The target is the HicB-like antitoxin of toxin-antitoxin system domain-containing protein.

Target sequence: MPHYLIEIFWSDEDDGYIATVPDLPGCSAWGKTQTEAAREIEPAMTAWIDACRKSGDPIPNPSTQARQAA

Starting antibody Fv, numbered sequentially along each chain: VH: QVQLQQPGAELVKPGASVKVSCKASGYNVGWFSMYWVKQRPGQGLEWIGRIDTLRDETNYNQKFKGKATLTVDKSSSTAYMQLSSLTSEDSAVYYCAIRMYEGGIKAEYWGQGTSVTVSS VL: DIVMTQSQKFMSTSVGDRVSVTCKASQNIGSKLAWYQQKPGQSPKALIYSASNRYSGVPDRFTGSGSGTDFTLTISNVQSEDLAEYFCQQTYDKTRTFGAGTKLELK

All structures and binding effects here are computed, and only experiments could confirm them.

## Two arginines and a tryptophan

What do VH G30R, Y101R and G103W do together? Computed binding goes down. VH Y101 in CDR-H3 originally packs against target F9, I18 and T20, while both glycines only graze the target. The candidate cannot be placed reliably, so its contacts are unknown, and the starting design remains the reference.

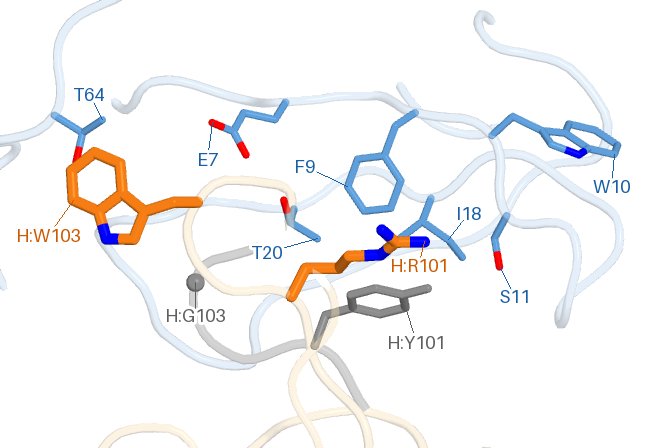
VH Y101R and G103W near target F9, I18 and T20, with old side chains gray, new ones orange and target residues blue. In every panel, a dashed line is a polar contact in that particular model; the discussion ignores those that don't recur across predictions.

## Smaller side chains

How does a candidate with VH W31F, R55G and Y101H fare? It is a poorer predicted binder. In the reference, VH W31 covers target A29 and W30, and VH R55 also rests on W30. Shrinking these and VH Y101 may sacrifice packing, though the new pose is too uncertain to tell.

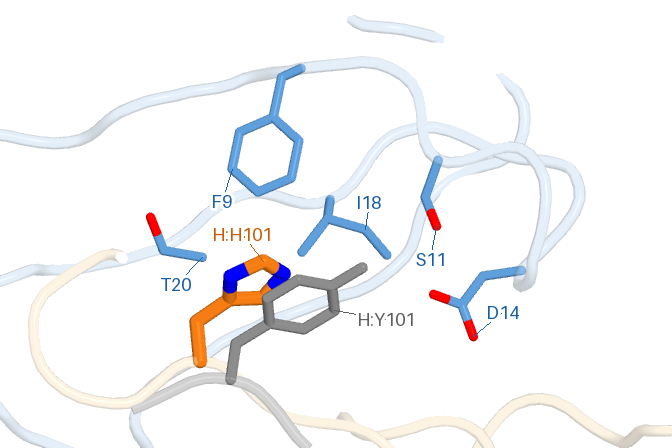
VH Y101H beside target F9, I18 and T20.

## Threonine in CDR-H3

Does VH R99T matter? Computed binding is about unchanged, and the reference stays. The arginine forms a salt bridge with target E13, whereas threonine makes no lasting contact. That bridge seems dispensable, perhaps because VH K106 and VL R96 also pair with E13.

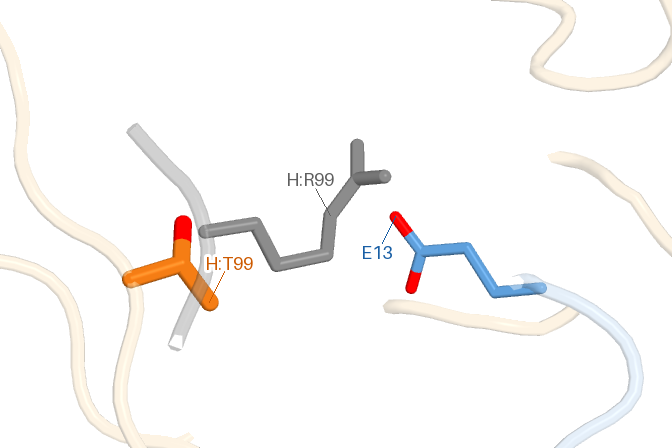
VH R99T near target E13.

## Three arginines

What about VH R55I and R99F with VL R96N? The combination is predicted to impair binding. It replaces an arginine lying on target W30 and two that pair with target E13. Removing so much positive charge could disfavor an acidic surface, but no dependable pose emerges.

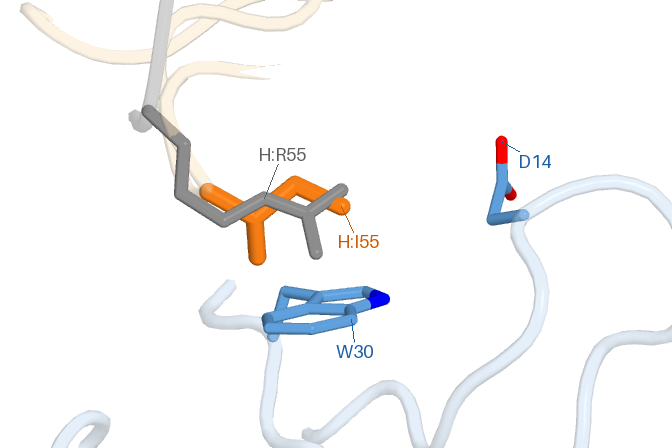
VH R55I near target D14 and W30, with the candidate laid onto the earlier design's pose.

## A pair of asparagines

Can VH V29N, R55I and G103N help? This candidate is inferior by the score. VH V29 and G103 originally just brush target G26 and P22, respectively, and VH R55 lies on target W30. With the candidate's placement unresolved, contacts cannot explain the decline.

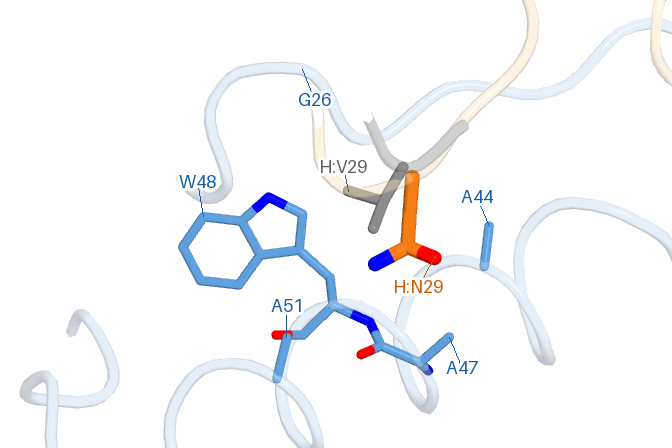
VH V29N near target G26, A44, A47 and W48.

## Serine and two isoleucines

What happens with VH R55S and Y101I plus VL R96I? Computed binding goes down sharply. The original side chains engage target W30, the F9/I18/T20 patch and E13, respectively. Disturbing three sites at once is a plausible cause, although the model finds no trustworthy pose.

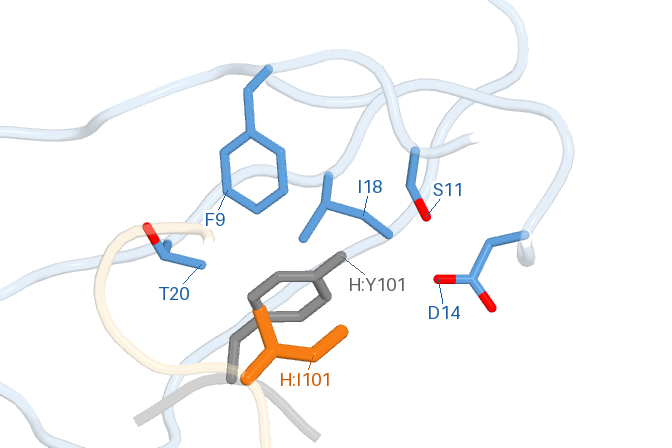
VH Y101I beside target F9, I18 and T20.

## CDR-H1 and a serine

How do VH N28V, W31Y and R99S perform? The candidate is a far better predicted binder and becomes the reference. Where VH W31 packed on target A29 and W30, tyrosine also packs on D14, I18 and S28, hydrogen-bonds to D14 and makes backbone hydrogen bonds with S28. VH V28 newly grazes target G26, and VH S99 gives up the E13 salt bridge.

Nearby, VH Y27 gains packing on target A51 and a hydrogen bond to D57, while VH V29 gains packing on A44. CDR-H1 appears better seated, though no single mutation can take the credit.

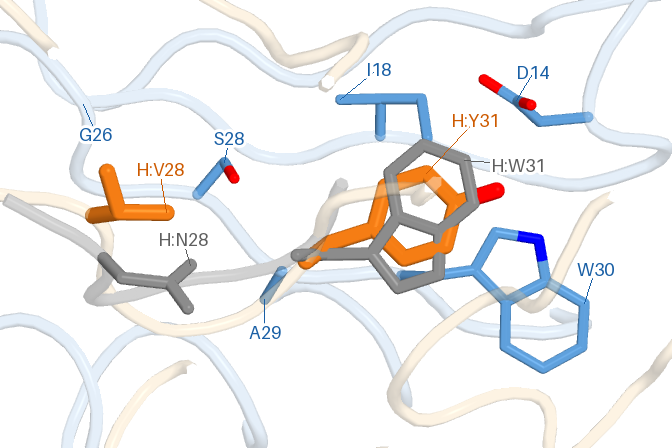
VH W31Y and N28V near target D14, I18, G26, S28, A29 and W30.

## Glutamine in CDR-H2

Does VH R55Q make a difference? Predicted binding holds about level, so it is not adopted. Arginine packs on target W30 and hydrogen-bonds to the D14 backbone, while glutamine hardly reaches W30. VH V29 also loses contact with target A47. New hydrogen bonds, from VH Y27 to target S55 and VL S50 to target E13, may compensate.

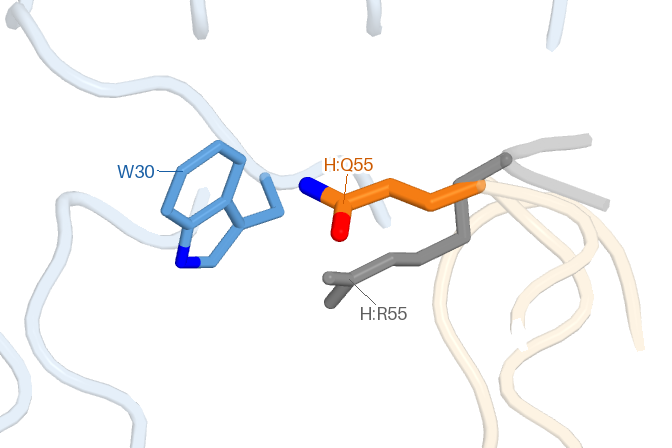
VH R55Q beside target W30, with the old binder laid onto the new pose.

## One hydroxyl

What is the effect of VH Y27F? The candidate is comparable by the score, and tyrosine stays. Phenylalanine keeps the packing on target W48, A51 and C52 but cannot hydrogen-bond to D57. The ring therefore seems to matter more than its hydroxyl.

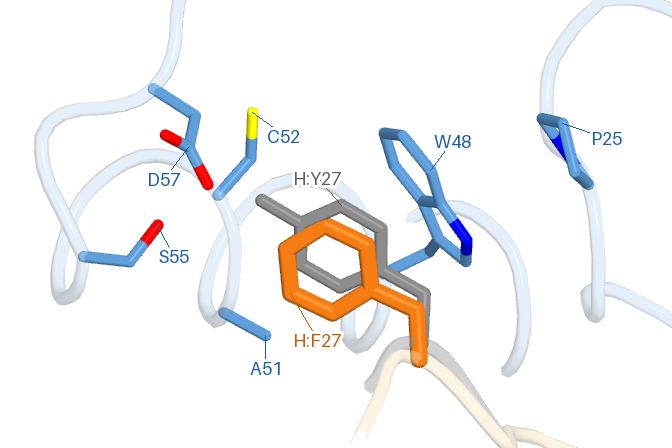
VH Y27F among target W48, A51, C52 and D57.

## Methionine to asparagine

And VH M100N? Computed binding scarcely moves, and the reference stands. Methionine packs against target G26, which the shorter, polar asparagine only skims, and VH V29 loses its packing on target A44. Neither contact appears decisive here.

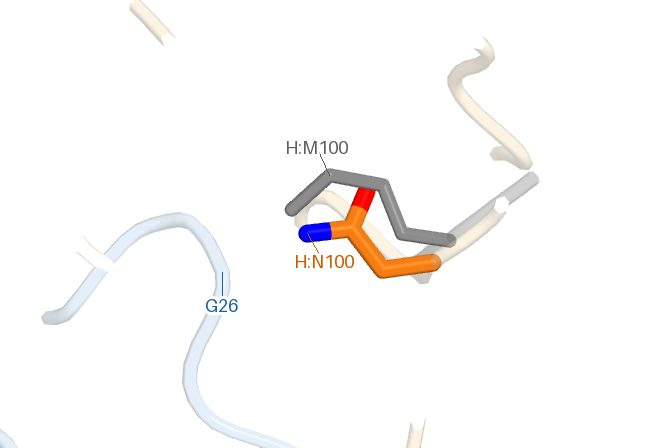
VH M100N near target G26.

## Around the acidic pair

What follows from VH R50K, Y101F and K106Y? They are predicted to impair binding greatly. VH F101 still packs on target F9, I18 and T20 but loses tyrosine's hydrogen bonds to S11 and D14. VH Y106 hydrogen-bonds to those two and keeps packing on E13, yet lacks lysine's salt bridges to E13 and D14. VH position 50 makes no steady contact either way. The lost charge pairing and hydroxyl are likely causes, but their effects cannot be separated.

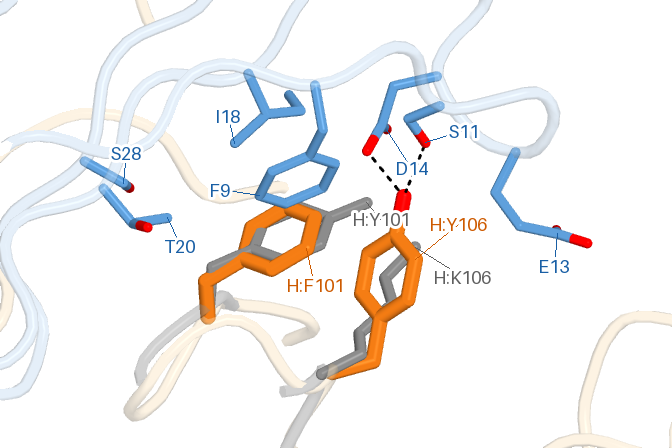
VH Y101F and K106Y near target F9, S11, E13, D14, I18 and T20.

## Leucine to lysine

How does VH L54K compare? It is superior by the score and is carried forward. Leucine packs on target A29, whereas lysine packs on W30, and VH R55 loses its hydrogen bond to the target D14 backbone. Lysine's long chain may suit the tryptophan ring, and its charge the acidic target, though no new salt bridge appears.

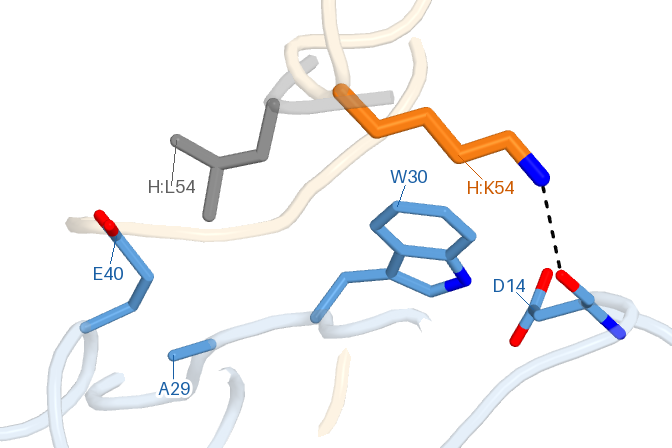
VH L54K near target A29 and W30.

## Two aspartates and a valine

What do VH Y27D, Y31V and K54D bring? Computed binding goes down steeply. VH D27 gives up the ring's packing on target W48, A51 and C52, only brushing A51. VH V31 retains much packing but loses the hydrogen bond to target D14, and VH D54 hardly touches target W30.

VH V29 also loses its backbone hydrogen bonds to target G26 and S28, and VH D52 now sits near the like-charged target D14. A new salt bridge from VH R55 to D14 apparently cannot offset all this.

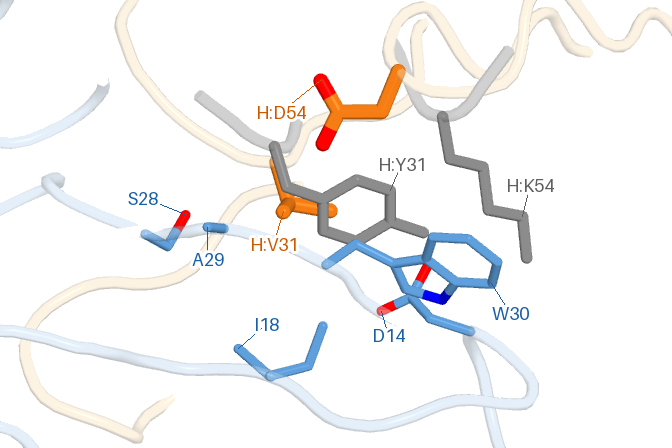
VH Y31V and K54D near target D14, I18, S28, A29 and W30.

## A phenylalanine and two lysines

Do VH M34F, R55K and A107K change anything? They are predicted to improve binding, and all three enter the reference. Contacts do not explain the gain: VH R55 only grazed target W30, and none of the new side chains steadily touches the target. Loop support or added positive charge might contribute.

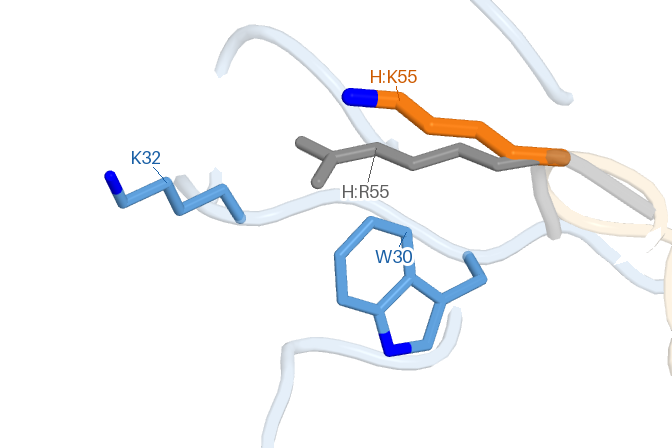
VH R55K near target W30 and K32.

## Larger side chains

What comes of VH V28I, G30R and G104T? The result is a much poorer predicted binder. VH I28 grazes target G26 just as valine does. Where the glycines made only light contact, VH R30 packs on target P43 and A44, and VH T104 on F9. However, VH Y101 loses its packing on target T20, and VH K106 its packing on E13. The extra bulk may unseat the loops.

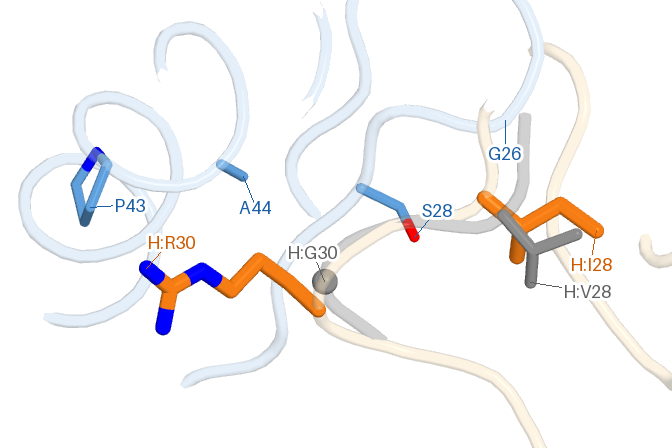
VH G30R and V28I near target G26, S28, P43 and A44.

## Three neighbors in CDR-H1

How does the reference respond to VH Y27V, V28S and V29L? The candidate is far inferior by the score. VH V27 and S28 make no steady contact, so tyrosine's packing on target W48, A51 and C52 disappears, along with its hydrogen bonds to S55 and D57. VH L29 still packs on target A47 and W48 but loses A44 and the backbone bonds to G26 and S28. New polar contacts with target E13 and D14 seem a poor substitute.

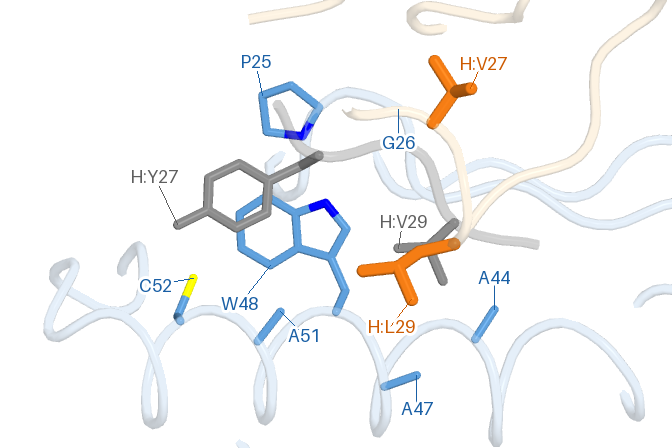
VH V29L and Y27V near target G26, A44, A47, W48, A51 and C52.

## Proline in CDR-H3

What does VH G104P do alone? It is predicted to impair binding and is left out. Glycine skims target E7, F9 and T20, while proline packs on F9. VH Y101 gains packing on target D14, but VH Y27 loses its hydrogen bond to target S55. The loop may need glycine's small size or backbone freedom.

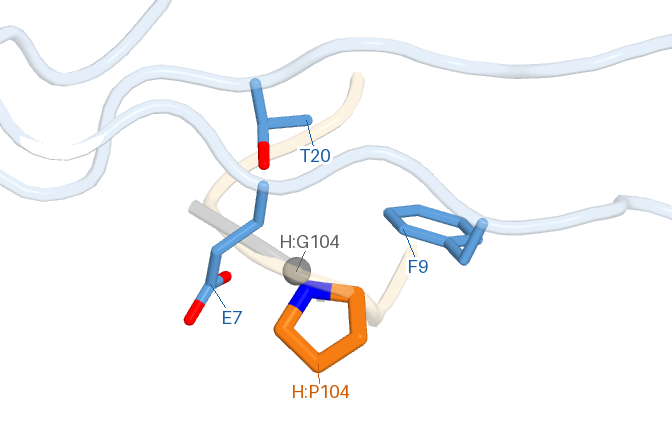
VH G104P beside target E7, F9 and T20.

## The overall best

The best candidate carries VH N28V, W31Y, M34F, L54K, R55K, R99S and A107K. It is a far better predicted binder than the starting design, with a confidently modelled interface.

Its sequence: VH: QVQLQQPGAELVKPGASVKVSCKASGYVVGYFSFYWVKQRPGQGLEWIGRIDTKKDETNYNQKFKGKATLTVDKSSSTAYMQLSSLTSEDSAVYYCAISMYEGGIKKEYWGQGTSVTVSS VL: DIVMTQSQKFMSTSVGDRVSVTCKASQNIGSKLAWYQQKPGQSPKALIYSASNRYSGVPDRFTGSGSGTDFTLTISNVQSEDLAEYFCQQTYDKTRTFGAGTKLELK

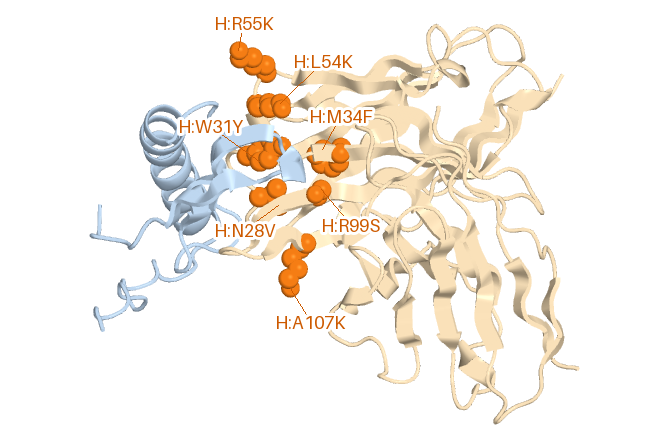
The final complex, with the target pale blue, the binder pale orange and side chains that differ from the start as orange spheres.

## What this target wants

The predictions favor a closely fitted CDR-H1. That means an aromatic ring at VH 27 against target W48, A51 and C52, and a compact valine at VH 29 against A44, A47 and W48, its backbone paired with G26 and S28. Tyrosine at VH 31 reaches target D14 while covering I18, A29 and W30.

They also favor tyrosine at VH 101, packing on target F9, I18 and T20 and hydrogen-bonding to S11 and D14. Positive side chains at VH 106 and VL 96 meet target E13, with VH K106 also reaching D14, and lysine suits VH 54 beside target W30. VH 55, 99 and 100 appear more tolerant.

The models argue against replacing the contact aromatics with small side chains, adding negative charge at VH 27 and 54, or enlarging the glycines at VH 30 and 104. Of these warnings, only VH G104P rests on a mutation tested alone.